Researcher: A leucine sits among the serines and threonines of a helix on our target, drebrin from Euteleosteomorpha, and a 71-residue minibinder gathers hydrophobic side chains around it.

Target: MRAINLDTYSLSLLTAKEDILNPRSSTNWALFTYDGATNNLKLSDSGAGGVVELSEKFLIAKPQYGLCRVGSAEVGGPRIAMICWAGPNVDENRRTECASHVPAIKTFFKEAYVFISAESKEDVTEEKICAELNKVCPPTEHVRRSSRSKDKETVVSGPLAIPSLSTRGGANTWTHPGTVLLY

Starting binder: YWREILREMMRSEWFRLNFLNFFRELFRAVRRAKGRERERLFRRFRYRFRRMMRAFFRRVRREIIRERRRR

In silico complex, binder last:
């Protein structure tokens, strides 16, 4: 399996990411695709229409990555999710190869709070993305029932195994600066 | 001699591909936009272009530092 190349288009990837991280920017989603038959990831499209607009861009025969900013004033700051899309018509060998690229994706887009696997547009709704975001960055609670209950549930995205809480295999996500309960 | 590094990077395939990708996205978006959407579009792309140049010069700076260490 060949590795993903994030350098060839790195300027486009970085600047699109920075637009989405900036809450003053109207750009709130970006779509990244592989360039032809290569494993060079490039920026394909971006827009201001939110998750609904992003979900319309996913194609049934392509592996794609959708980075989006989802508004929630309750948490403060931008809440960023990455959708790792692999449409239902994607060949199984290609699906496995693209799954092997996810660690590099997580490193390049480390500001994303969650990485969600999706195979159908039903998996890409603002409601579902917010639910995943809330699991990795839970609000301060009156009654703290479990400090580590998110160890399993926030990664219901299956193949992503490691939530993007700036990553932690250790599951001690409460202490990571990007997922602070300290509010 | 930092000029040589800068010149080599501006001629690179990497530089060309990133900026071609940027302009391709811009032209696609201009074709879709109407009226006041175009003004917002140009403002958005101007901002992204400035950030692309900033990131480019950061990479040039890293390459200059790397070259000095090899001496």
């Amino acid at each position: 399996m060949r590795a993903i190349n994030l350098d060839t288009y790195s300027l486009s990837l970085l600047t699109a990411k920075e637009d989405i991280l900036n809450p003053r920017s109207s750009t709130n989603w970006a779509l990244f695709t592989y360039d032809g038959a290569t494993n060079n990831l490039k920026l394909s499209d971006s827009g201001a229409g939110g998750v609904v607009e992003l979900s319309e861009k996913f194609l049934i025969a392509k592996p794609q990555y959708g980075l989006c900013r989802v508004g929630s004033a309750e948490v403060g700051g931008p809440r960023i999710a990455m959708i790792c899309w692999a449409g239902p018509n994607v060949d199984e060998n290609r699906r496995t190869e693209c799954a092997s690229h996810v660690p590099a994706i997580k490193t390049f887009f480390k500001e994303a709070y969650v990485f969600i696997s999706a195979e159908s547009k039903e998996d890409v709704t603002e409601e579902k993305i917010c639910a995943e975001l809330n699991k990795v960055c839970p609000p301060t609670e009156h009654v703290r029932r479990s400090s580590r209950s998110k160890d399993k549930e926030t990664v219901v995205s299956g193949p992503l195994a490691i939530p993007s809480l700036s990553t932690r295999g250790g599951a001690n996500t409460w202490t990571h600066p990007g997922t602070v309960l300290l509010y | 001699y930092w000029r040589e590094i800068l010149r080599e990077m501006m001629r690179s395939e990497w530089f060309r591909l990133n900026f071609l990708n940027f302009f391709r996205e811009l032209f696609r978006a201009v074709r879709r936009a109407k009226g006041r959407e175009r003004e917002r579009l140009f403002r958005r792309f101007r901002y992204r272009f400035r950030r692309m140049m900033r990131a480019f010069f950061r990479r040039v700076r890293r390459e200059i530092i790397r070259e000095r260490r090899r001496r």

Modeller: That is target L11. All structures and binding effects here are computed, not measured. Each variant is compared with the parent sequence, the best design so far.

Researcher: Take binder W14->M/N18->W/R48->N. W14 and N18 touch L11 and hydrogen-bond to the nearby target backbone, while R48 pairs with target D19.

Modeller: This is predicted to diminish binding sharply, leaving no reliable pose. Tryptophan probably cannot reproduce the asparagine's hydrogen bonds, though any of the changes could contribute.

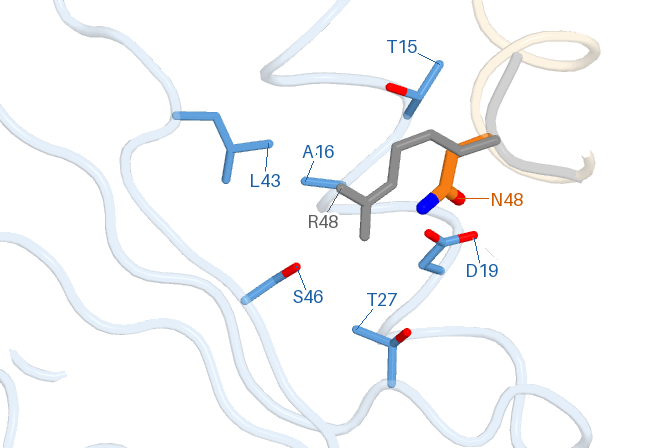
R48->N overlaid on the earlier pose near target T15, D19 and S46, with the old side chain gray, the new orange and target residues blue. In every panel, a dashed line is a polar contact in that particular model; the text goes by what most predictions agree on, which may be fewer bonds.

Researcher: And R48->T/R51->Q? These arginines form salt bridges with target D19 and E18, respectively.

Modeller: The variant is expected to be a weaker binder, with uncertain placement. Neutralizing both charges beside an acidic patch may cost too much.

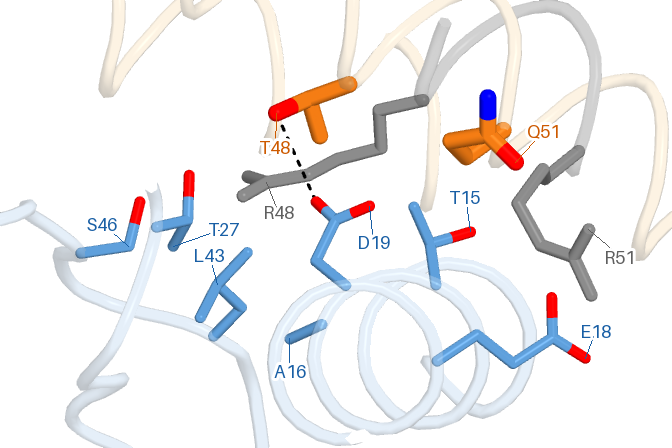
R48->T/R51->Q near target T15, E18 and D19.

Researcher: What about L17->H/R44->K? L17 rests against target T8 and Y9; R44 only grazes the target.

Modeller: The calculation disfavors it and cannot settle on a pose. Polar histidine may cover the tyrosine less well than leucine.

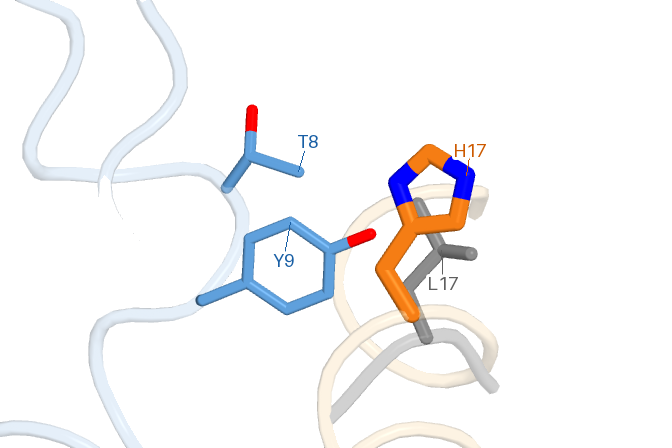
L17->H beside target T8 and Y9.

Researcher: In M10->L/F57->V/R58->E, only R58 has a steady partner, target E18.

Modeller: The set is predicted to boost binding and becomes the parent sequence. None of the new residues holds a contact, and binder N18 trades a hydrogen bond to target S10 for another to S12. The contacts do not explain the gain.

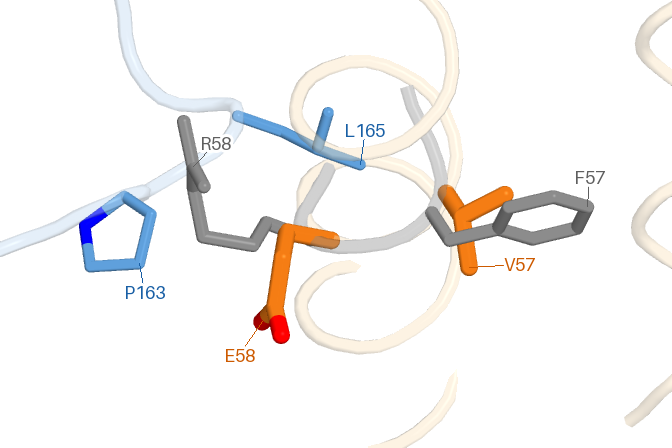
R58->E/F57->V near target P163 and L165, with the old binder overlaid on the new pose.

Researcher: Consider N21->L/R44->I. N21 touches target Y9 and hydrogen-bonds to the L43 backbone; R44 now bonds to target T27.

Modeller: It is predicted to bind far more weakly, with no dependable placement. Neither hydrocarbon side chain can form those bonds, a plausible cause.

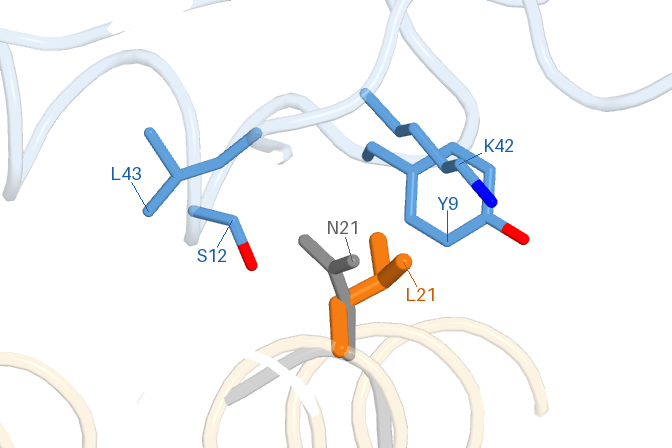
N21->L overlaid on the earlier pose among target Y9, S12, K42 and L43.

Researcher: How does L6->Y/E25->V/A55->L fare? L6 has no steady contact, E25 hydrogen-bonds to target S46 beside acidic D45, and A55 brushes L11.

Modeller: It is predicted to be advantageous and is kept. V25 lies against target strand residues L43 to D45, and L55 reaches target L11 and L14. Less charge repulsion and better hydrophobic cover could both help.

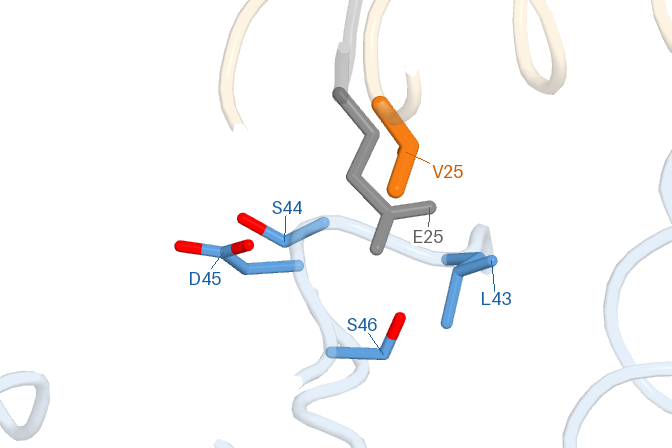
E25->V against target L43, S44, D45 and S46.

Researcher: Then N21->Y/R32->N/L55->Y? N21 bonds to target S12 and L43, R32 pairs with target D45 and E53, and L55 covers L11 and L14.

Modeller: This is strongly disfavored by the calculation, and the pose is unresolved. Bulky rings may crowd the interface, while asparagine cannot supply the salt bridges.

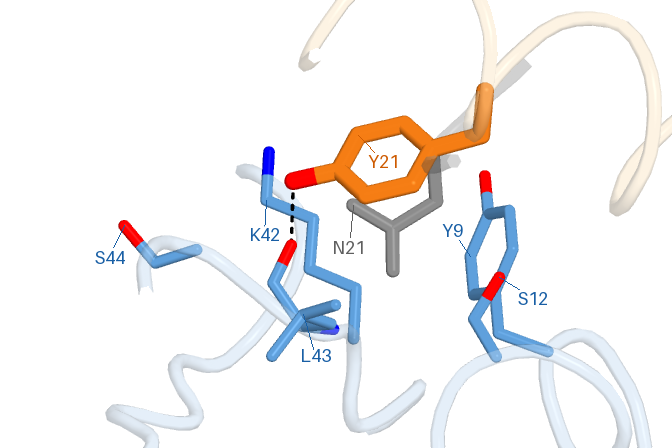
N21->Y near target Y9, S12 and L43.

Researcher: What of R11->G/E67->R, where neither binder residue has a lasting contact?

Modeller: It is predicted to bind more tightly and carries forward. Both positions still lack partners, although binder F15 gains contact with target L11 as L55 loses it. Any effect seems indirect.

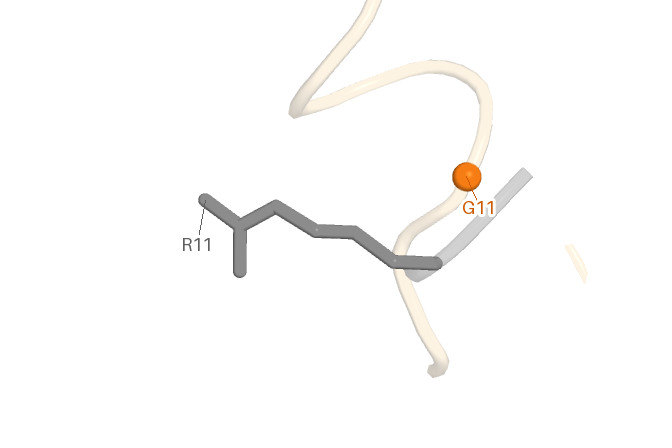
R11->G, with no target residue close enough to draw.

Researcher: Take N21->V/R32->N/R51->H/M52->V. N21 bonds to target S12 and L43, the arginines pair with D45 and E18, and M52 touches L11 and T15.

Modeller: It is predicted to be very damaging, with no trustworthy pose. Lost polar bonds and a shorter side chain over L11 are all suspects.

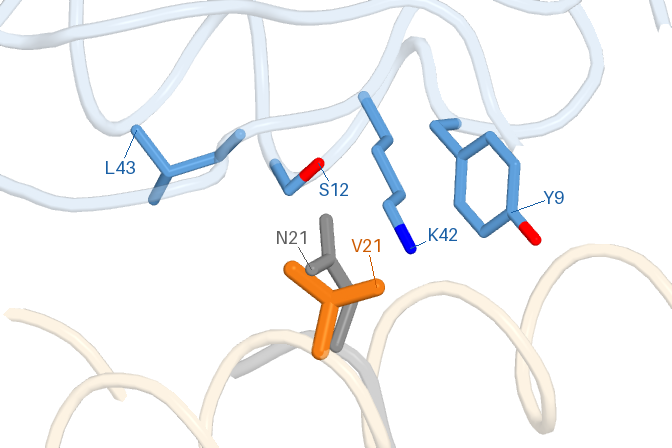
N21->V near target Y9, S12 and L43.

Researcher: And R48->M/R59->E? In the parent sequence these form salt bridges with target D19 and D7.

Modeller: The calculation favors the pair, so both stay. The pose shifts: M48 lies against D19, E59 hydrogen-bonds to target H176, and binder E8, M9 and S12 meet target W174. That added surface may outweigh the lost salt bridges.

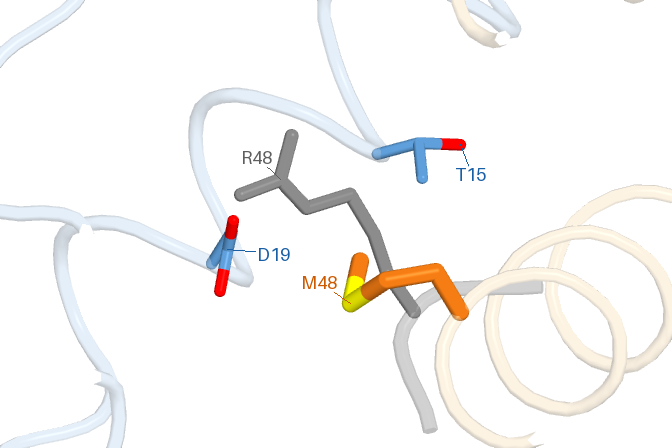
R48->M near target T15 and D19, with the old binder overlaid on the new pose.

Researcher: What happens with R40->M/F56->E? R40 has no steady partner, and F56 sits against target L11.

Modeller: Expect a much weaker binder, by the calculation. M40 skims target S26, E56 makes no lasting contact, and the shifted binder loses contacts with W174. A carboxylate is probably a poor cover for leucine.

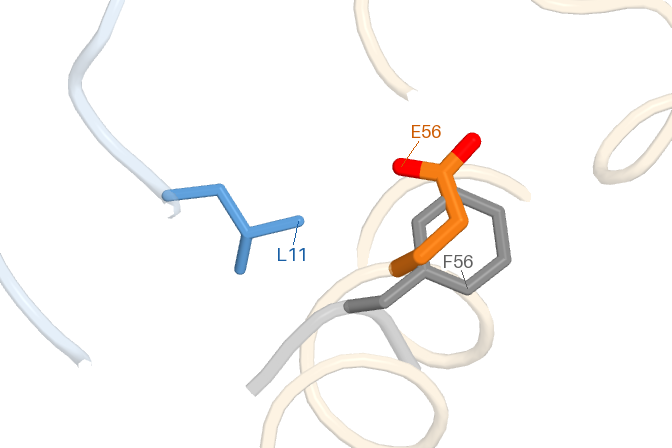
F56->E beside target L11.

Researcher: Consider Y1->G/L26->R/R36->G/F49->H. Only F49 has a steady contact, with target I162.

Modeller: This is expected to be a stronger binder and becomes the parent sequence. R26 pairs with target D19 and bonds to T27, while H49 touches target L160 and bonds to the A161 backbone. These polar links may account for it, though neither change is isolated.

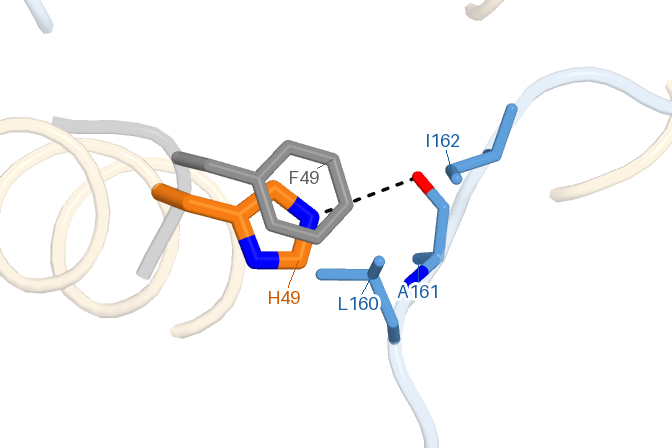
F49->H beside target L160, A161 and I162.

Researcher: How about F22->I/R50->Y/R54->L? F22 nestles among target S12, T15, A16 and L43; the arginines make little or no contact.

Modeller: It is predicted to diminish binding greatly. I22 loses A16, Y50 reaches target L182 and Y183, and the pose moves, giving up contacts with N172 and W174. The phenyl ring may fill its niche better.

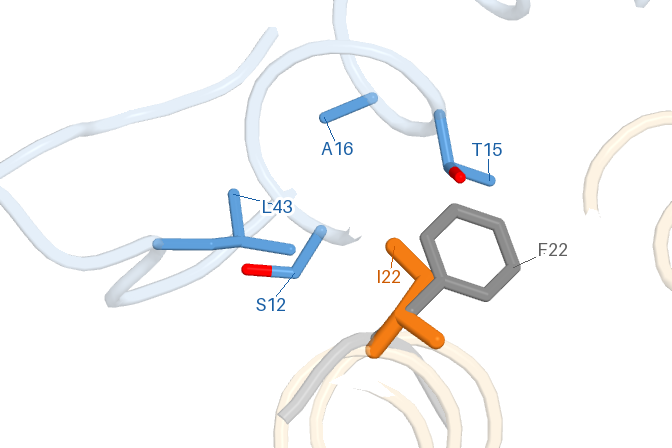
F22->I among target S12, T15, A16 and L43, with the old binder overlaid on the new pose.

Researcher: Then F15->T/V25->Y/E37->W/R40->N? F15 touches target L11 and P163, V25 the L43 to S46 strand, E37 touches A48, and R40 bonds to S26.

Modeller: The variant is predicted to bind much more weakly. The pose shifts, and of the new residues only Y25 keeps contacts, with L43 and S44. Threonine may be too small to span L11 and P163, among other losses.

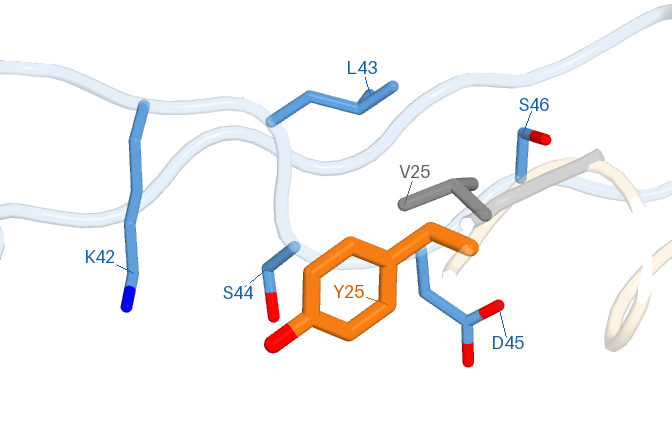
V25->Y along target K42 to S46.

Researcher: What about R50->H/E59->R? R50 has no regular partner, and E59 bonds to target H176.

Modeller: It is predicted to be tolerated, with no clear gain, so the parent sequence stays. In a shifted pose, H50 touches target L181 and R59 bonds to D7 and S10, perhaps offsetting contacts lost at N172 and W174.

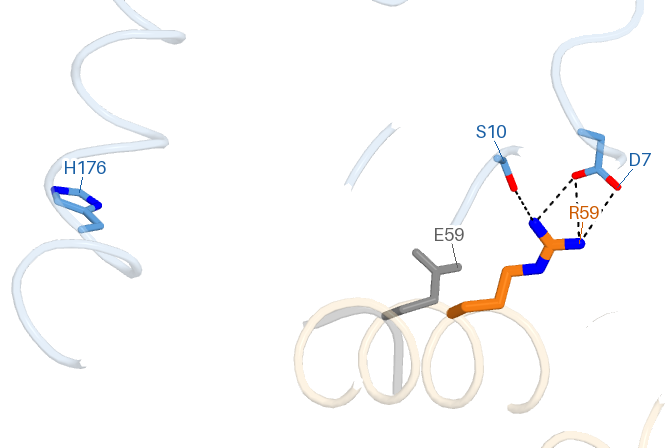
E59->R near target D7, S10 and H176.

Researcher: And V25->Q/M48->R/H49->Y? V25 lies on the target strand, M48 on D19, and H49 on L160 and A161.

Modeller: These are predicted to be damaging. R48 regains the D19 salt bridge, but the binder moves and Q25 and Y49 hold no contacts. The restored charge apparently cannot compensate.

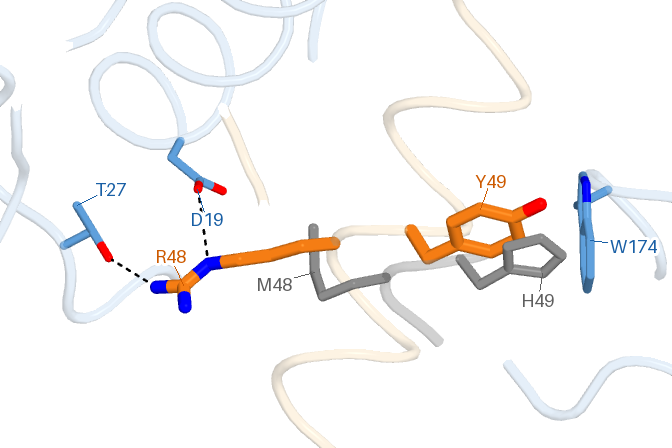
H49->Y/M48->R with target D19, T27 and W174, the old binder overlaid on the new pose.

Researcher: Take F15->Y/E37->D. F15 touches target L11 and P163, and E37 touches A48.

Modeller: Predicted binding is essentially unchanged, and the parent sequence is retained. Y15 keeps L11 but not P163, and D37 adds a bond to target S26 as the pose shifts. Gains and losses may cancel.

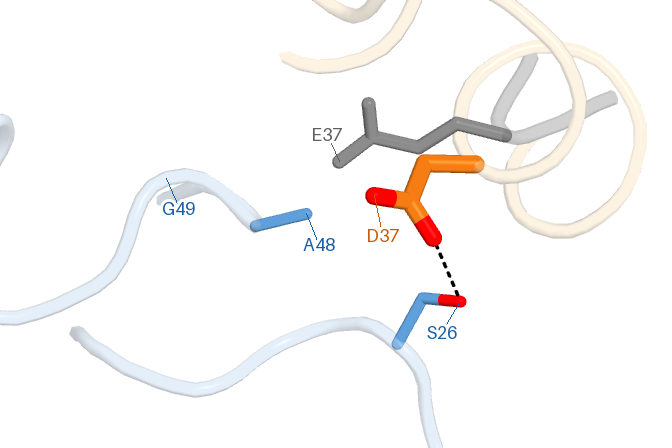
E37->D near target S26, A48 and G49.

Researcher: Which design comes out best overall?

Modeller: The one completed by Y1->G/L26->R/R36->G/F49->H. It has a confidently modelled interface and is predicted to bind far more tightly than the start.

Final binder: GWREIYREMLGSEWFRLNFLNFFRVRFRAVRRAKGGERERLFRRFRYMHRRMMRLFVEEVRREIIRRRRRR

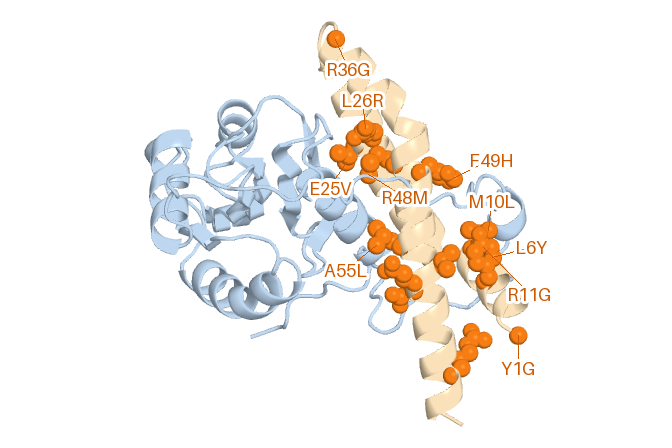
The final complex, with the target pale blue, the binder pale orange and side chains that differ from the start as orange spheres.

Researcher: So what does this target want?

Modeller: The predictions favor hydrophobic cover around target L11, L14 and T15, from binder W14, F15, F22, M52, L55 and F56. They favor asparagines at binder 18 and 21, bonding to the target backbone, and a compact valine at 25 against the strand. Binder R26, R32 and R51 meet target D19, D45 and E18, while H49 reaches A161 and the first helix meets N172 and W174.

They disfavor variants that replace those asparagines, put charge at binder 56, or put a larger polar side chain at 25. Salt bridges alone are a poor guide: variants losing them at 48, 58 and 59 are among the favored ones. Since changes always come in groups, each preference remains an inference.